Antibody Fv variants against UPF0102 protein AMLFYP55_00337

The target was UPF0102 protein AMLFYP55_00337 from Akkermansia: MYGELAAASFLRGEGFSVLRRNWRPVRGGELDLVCRDGNCLVFVEVKTRTGNSYGGARRAVDARKRALIRRGAAEWLRQLPEPVPSRYDIVEVLYREGKPPEFRHIRGAFREKDLPAS

The starting Fv, with heavy chain (HC) and light chain (LC) each numbered sequentially: VH: QVQLQQSGPRLVRPSQTLSLTCAISGDSVSRKLVYWSWIRQSPSRGLEWLGRTWNLEGSTDDYAVSVKSRITVNPDTSRNQFTLQLNSVTPEDTALYYCAREGRIKFLGLFPMDYWGQGTLVTVSS VL: QSALTQPASVSGSPGQSITISCTGTSSDVRNLNYVSWYQQHPDKAPKVLLYEVSNRPSGVSSRFSGSKSGNTASLTISGLQAEDQADYHCSSITIGFEEVFGGGTKLTVL

All structures and binding outcomes here were computed, not measured.

In round 1, under HC p.Leu56Asp + HC p.Phe107Ile + LC p.Asp28Tyr, predicted affinity moved downward. In the starting design, HC Leu56 lay against target Trp23, Trp76 and Gln79, HC Phe107 rested on target Asn39 and Val84, and LC Asp28 grazed target Arg12. The variant could not be placed reliably on the target, so its contacts were unknown. A carboxylate would plausibly be a poor replacement for leucine beside tryptophans, but the three substitutions could not be judged separately. The starting design stayed as the parent, the best design so far.

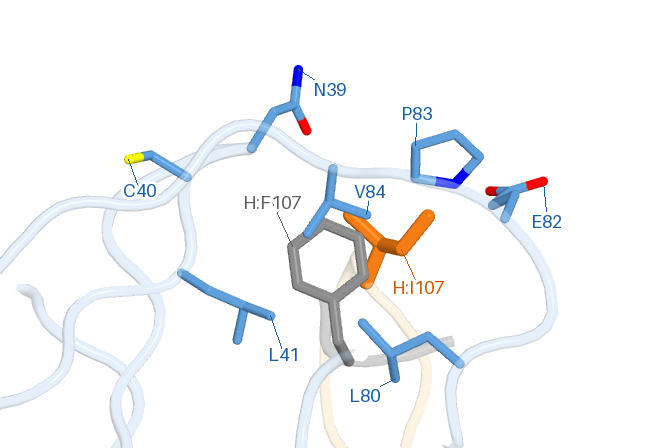
HC p.Phe107Ile near target Asn39, Glu82 and Val84, with the old side chain gray, the new one orange and target residues blue. Here and below, any dashes link polar atoms that lie close in one sampled model; the discussion ignores those that don't recur across predictions.

In round 2, with LC p.Asn31Asp, the binder likely ranked alongside the parent in predicted binding. LC Asn31, in CDR-L1, leaned on target Arg12 and hydrogen-bonded to its backbone. Aspartate kept the packing but lost the hydrogen bond, and it formed no salt bridge. Either that bond was worth little or a negative charge near the arginine made up for it. The substitution was not kept.

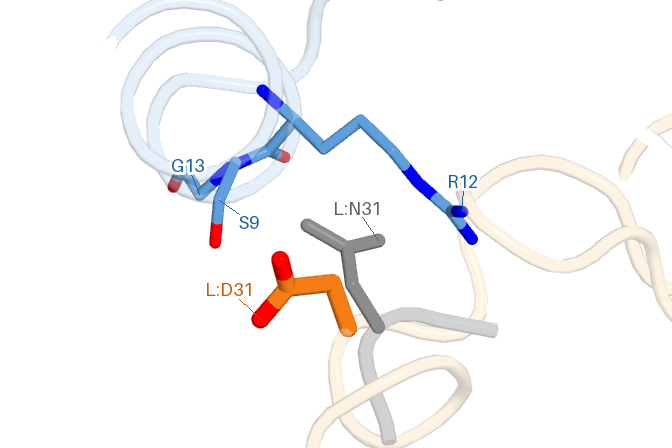
LC p.Asn31Asp beside target Ser9, Arg12 and Gly13.

In round 3, with LC p.Gly96Glu, the binder was expected to bind more tightly. The glycine in CDR-L3 had no stable contact with the target, whereas glutamate reached target Arg21 and formed a salt bridge. Elsewhere, HC Glu57 and HC Gly58 gained backbone hydrogen bonds to target Gln79 and Trp23, respectively, and LC Tyr34 settled against target Phe16. The simplest reading was that an idle position now supplied a complementary charge. This variant became the parent.

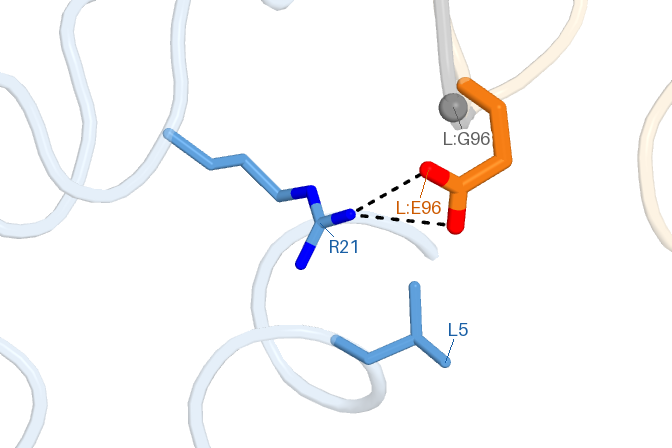
LC p.Gly96Glu with target Leu5 and Arg21.

In round 4, under HC p.Leu56Gln, modelled affinity fell. Leucine at this CDR-H2 position had nestled against target Trp23, Trp76 and Gln79, but glutamine only brushed Gln79. Neighboring HC Glu57 lost its salt bridge to target Arg78 and its backbone hydrogen bond to Gln79, and HC Leu33 shifted from target Leu80 to Gln79. New packing of HC Lys32 on target Gln79 and of HC Trp54 on target Trp23 did not compensate. The tryptophan patch appeared to prefer a hydrocarbon side chain to a polar one, which also fitted round 1. The parent was retained.

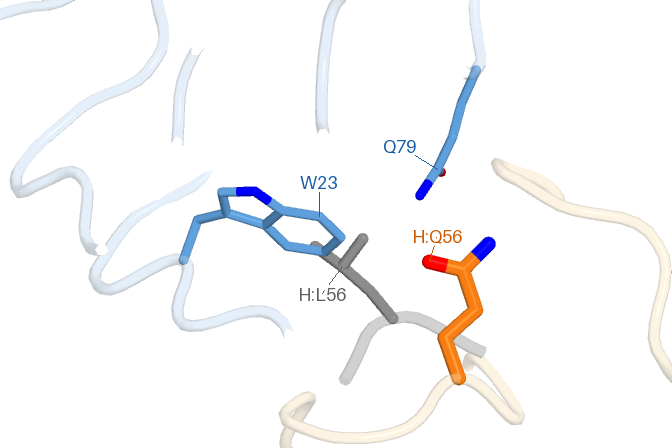
HC p.Leu56Gln near target Trp23 and Gln79, with the old binder laid onto the new pose.

In round 5, with HC p.Trp54Asp, the binder likely ranked far below the parent in predicted binding. HC Trp54, also in CDR-H2, had lain against target Arg20, and the aspartate variant gave no trustworthy model of the complex. Although an acid can pair with arginine, it cannot reproduce the broad, flat surface of an indole ring. That surface, or the support it gave the loop, probably mattered more than charge here. The tryptophan stayed.

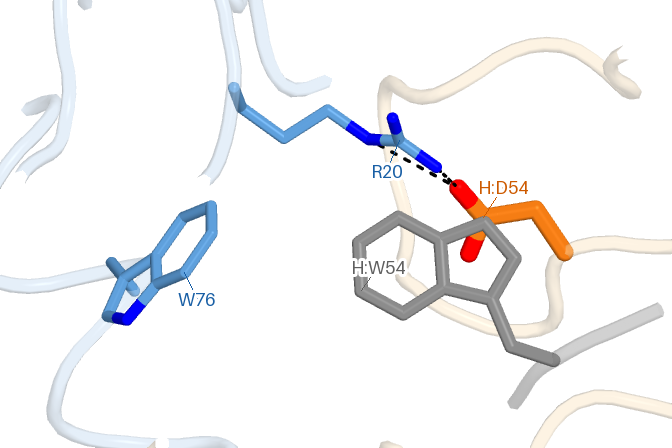
HC p.Trp54Asp with target Arg20 and Trp76.

In round 6, with HC p.Ser59Tyr + LC p.Tyr34Thr + LC p.Phe97Ile, the binder was expected to bind less tightly. In the parent, HC Ser59 in CDR-H2 hydrogen-bonded to target Trp23, LC Tyr34 in CDR-L1 met target Phe16 and Ser17, and LC Phe97 in CDR-L3 covered target Val18, Leu19 and Arg20. The variant's binding mode was too uncertain to interpret. Crowding at the serine position or the loss of either aromatic ring could have been responsible. None of the three was carried forward.

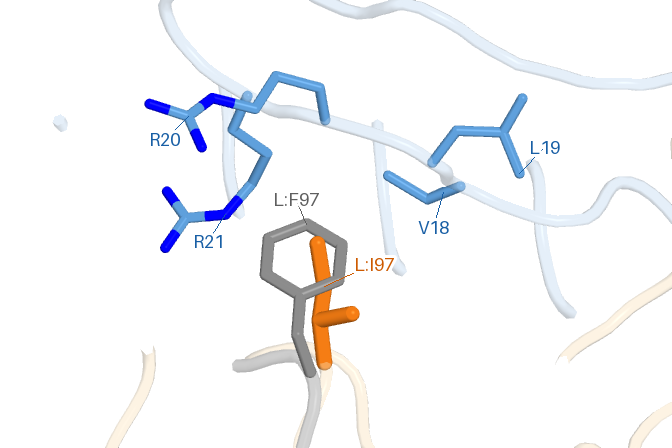
LC p.Phe97Ile beside target Val18, Leu19, Arg20 and Arg21.

In round 7, under HC p.Lys106Leu, predicted affinity hardly moved. This CDR-H3 lysine made no persistent contact in the parent, and leucine came only into glancing contact with target Pro81. LC Tyr34 meanwhile lost its packing against target Phe16. The position seemed to contribute little with either side chain, and the parent was unchanged.

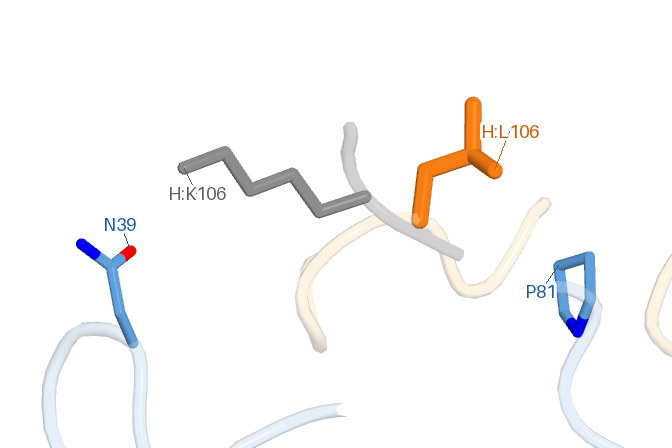
HC p.Lys106Leu near target Asn39 and Pro81.

In round 8, with HC p.Phe107Ile alone, the binder likely ranked level with the parent in computed binding. The CDR-H3 phenylalanine only skimmed target Val84 in this parent, while isoleucine sat against both Glu82 and Val84. The closer contact brought no evident benefit, and the substitution was not kept. Its neutrality here suggested that the loss in round 1 owed more to the other substitutions, although the parents differed.

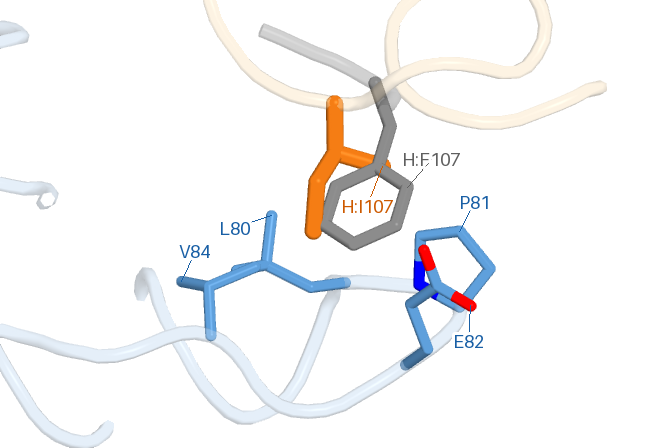
HC p.Phe107Ile with target Leu80, Pro81, Glu82 and Val84.

In round 9, with LC p.Tyr34Trp, the binder was expected to bind about as tightly as the parent. Tyrosine had rested on target Phe16 and Ser17, and tryptophan kept Ser17 while exchanging Phe16 for Arg36. The larger ring apparently traded one contact for another of similar value. The parent kept its tyrosine.

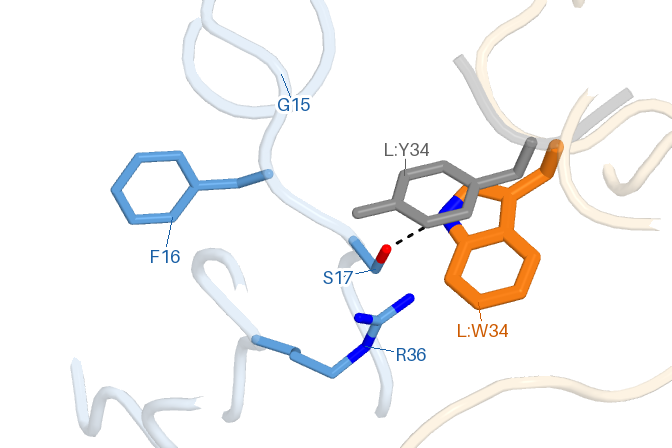
LC p.Tyr34Trp beside target Phe16, Ser17 and Arg36.

In round 10, under LC p.Phe97Thr, computed affinity moved downward. Phenylalanine had stretched along the target strand at Val18, Leu19 and Arg20, whereas threonine scarcely reached Leu19. HC Arg104 picked up a contact with target Pro81, which did not make good the loss. A short polar side chain probably left too much of the strand uncovered, and the substitution was dropped.

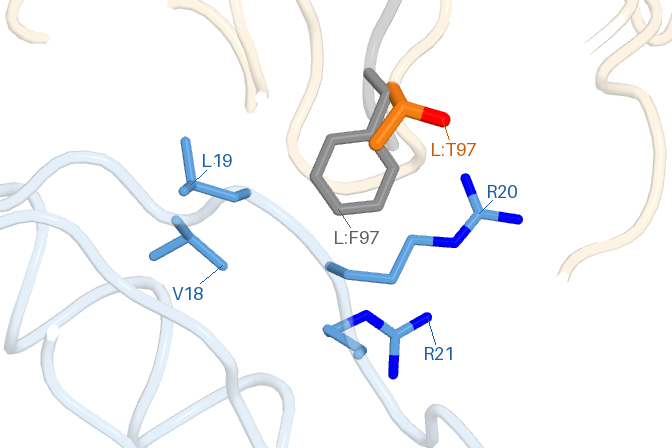
LC p.Phe97Thr with target Val18, Leu19, Arg20 and Arg21.

In round 11, with HC p.Leu110Pro, the binder likely ranked above the parent in predicted binding. The contacts did not explain this: the CDR-H3 leucine had pressed against target Ser17 and Leu19, while proline only lightly touched those residues and Arg36. Proline restricts the backbone and may have favored a suitable loop shape, but that was conjecture. The variant became the parent, now carrying HC p.Leu110Pro + LC p.Gly96Glu.

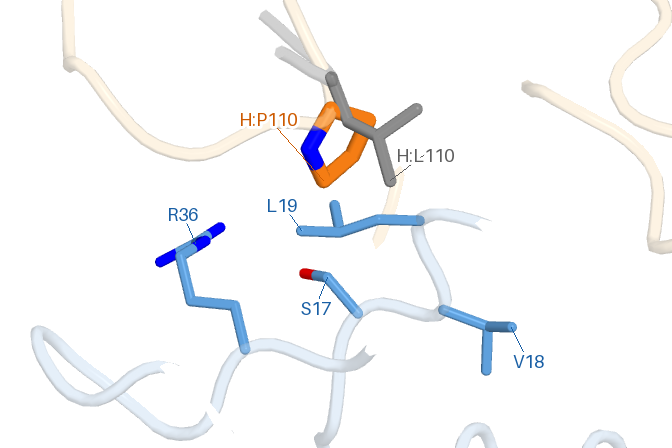
HC p.Leu110Pro near target Ser17, Leu19 and Arg36.

In round 12, with HC p.Gly109Phe + LC p.Asn31Trp + LC p.Phe97Trp, the binder was expected to bind far less tightly. HC Gly109 in CDR-H3 had made a backbone hydrogen bond to target Arg36, LC Asn31 had bonded to the backbone of target Arg12, and LC Phe97 had lain over target Leu19 and Arg20. No dependable complex emerged for the variant. Every substitution added bulk where the proteins already met, so crowding was a reasonable inference, though no single position could be blamed. The parent stood.

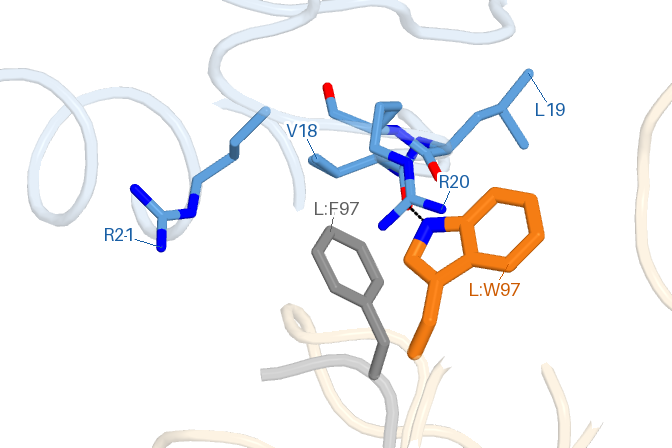
LC p.Phe97Trp beside target Val18, Leu19, Arg20 and Arg21.

In round 13, under HC p.Leu108Tyr, predicted affinity declined. Leucine at this CDR-H3 position contacted target Arg36 and Asn39. Tyrosine kept both, extended to target Leu41 and Val84, and hydrogen-bonded to the backbone of Asn39. The contacts thus gave no reason for the decline, and showed that touching more of the target need not improve a design. Leucine was retained.

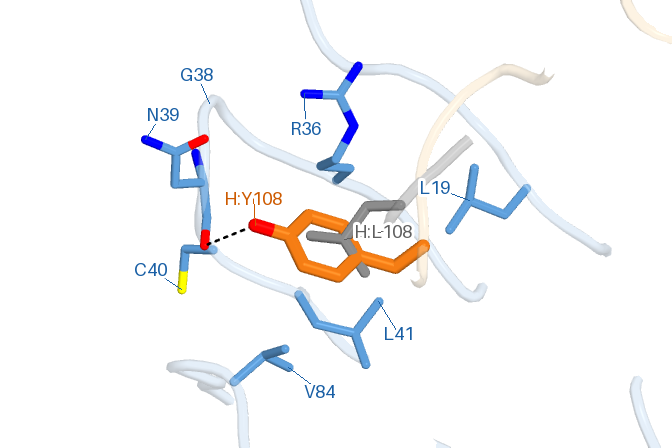
HC p.Leu108Tyr among target Arg36, Asn39, Leu41 and Val84.

In round 14, with LC p.Glu52Tyr, the binder likely ranked far below the parent in modelled binding. The CDR-L2 glutamate had formed a salt bridge with target Arg36. Tyrosine still lay against that arginine and hydrogen-bonded to it, but offered no opposing charge. Elsewhere, HC Thr60 gained a backbone hydrogen bond to target Arg20, LC Ile95 reached target Ser9, and HC Phe107 lost contact with target Glu82. The size of the drop pointed to the charge pair as an important anchor, and the glutamate stayed.

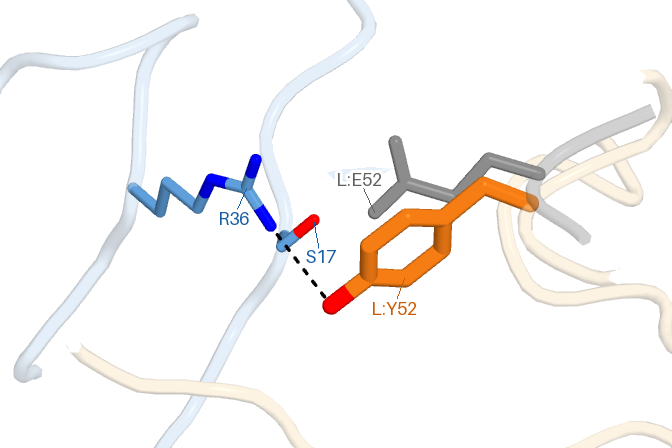
LC p.Glu52Tyr with target Ser17 and Arg36.

In round 15, with HC p.Phe107Leu + LC p.Tyr34Glu + LC p.Ile95Leu, the binder was expected to bind far more tightly. HC Phe107 had rested on target Glu82, whereas leucine met the nonpolar Pro81 and Val84. LC Tyr34 had lain against target Arg12, Phe16 and Ser17 and hydrogen-bonded to the backbone of Phe16 and Val18. Glutamate instead formed a salt bridge with Arg12 and both touched and hydrogen-bonded to Ser17. In CDR-L3, LC Leu95 kept the isoleucine's contacts with Leu5, Ala8 and Arg12 on the target helix, added Ser9 and Val18, and made a backbone hydrogen bond to Arg21. LC Phe97 also gained contact with target Arg21. Both charge pairing and better nonpolar fit could have contributed, but none of these substitutions was tested alone. All three were kept.

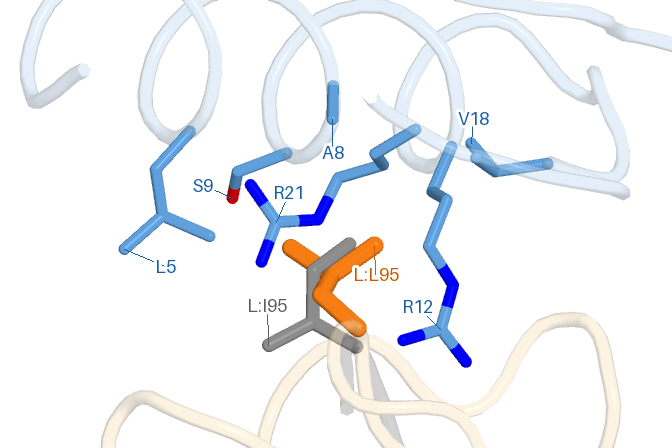
LC p.Ile95Leu with target Leu5, Ala8, Ser9, Arg12, Val18 and Arg21.

The best design overall came from round 15 and carried HC p.Phe107Leu + HC p.Leu110Pro + LC p.Tyr34Glu + LC p.Ile95Leu + LC p.Gly96Glu. Its interface was modelled with confidence, and it was predicted to bind far better than the starting design.

Its sequence: VH: QVQLQQSGPRLVRPSQTLSLTCAISGDSVSRKLVYWSWIRQSPSRGLEWLGRTWNLEGSTDDYAVSVKSRITVNPDTSRNQFTLQLNSVTPEDTALYYCAREGRIKLLGPFPMDYWGQGTLVTVSS VL: QSALTQPASVSGSPGQSITISCTGTSSDVRNLNEVSWYQQHPDKAPKVLLYEVSNRPSGVSSRFSGSKSGNTASLTISGLQAEDQADYHCSSITLEFEEVFGGGTKLTVL

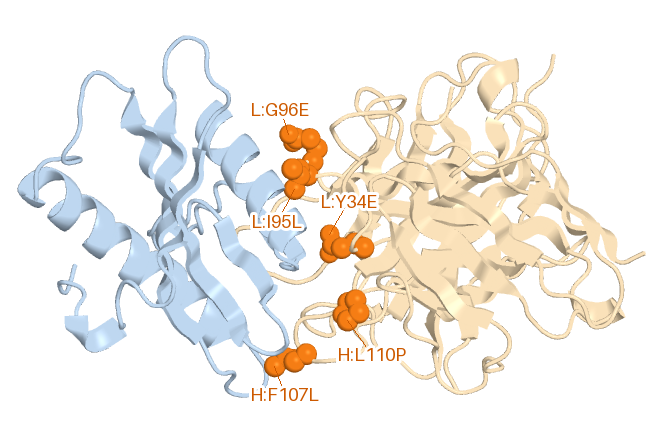
The whole final complex, with the target pale blue, the binder pale orange and the side chains that differ from the start as orange spheres.

Taken together, the predictions favored acidic side chains facing the target's arginines. Single substitutions supported LC Glu52 against target Arg36 and LC Glu96 against target Arg21. The best design also paired LC Glu34 with target Arg12 and framework HC Asp62 with target Arg20, though neither pairing was isolated. Acid was not favored at the expense of the ring of HC Trp54, even beside Arg20.

The predictions also favored hydrophobic cover around those charges: leucine at HC 56 for target Trp23 and Trp76, phenylalanine at LC 97 for the target strand from Val18 to Arg21, and leucine over tyrosine at HC 108. Leucines at LC 95, on the target helix, and at HC 107, by target Pro81 and Val84, were supported only as part of a combination. Proline was preferred at HC 110 for reasons the contacts left open, while the single changes at HC 106 and LC 31 made little difference. The changes to avoid, by these predictions, were polar replacements at HC 54, HC 56 or LC 97, loss of the charge at LC 52, and the addition of several bulky aromatics at once where the surfaces already met.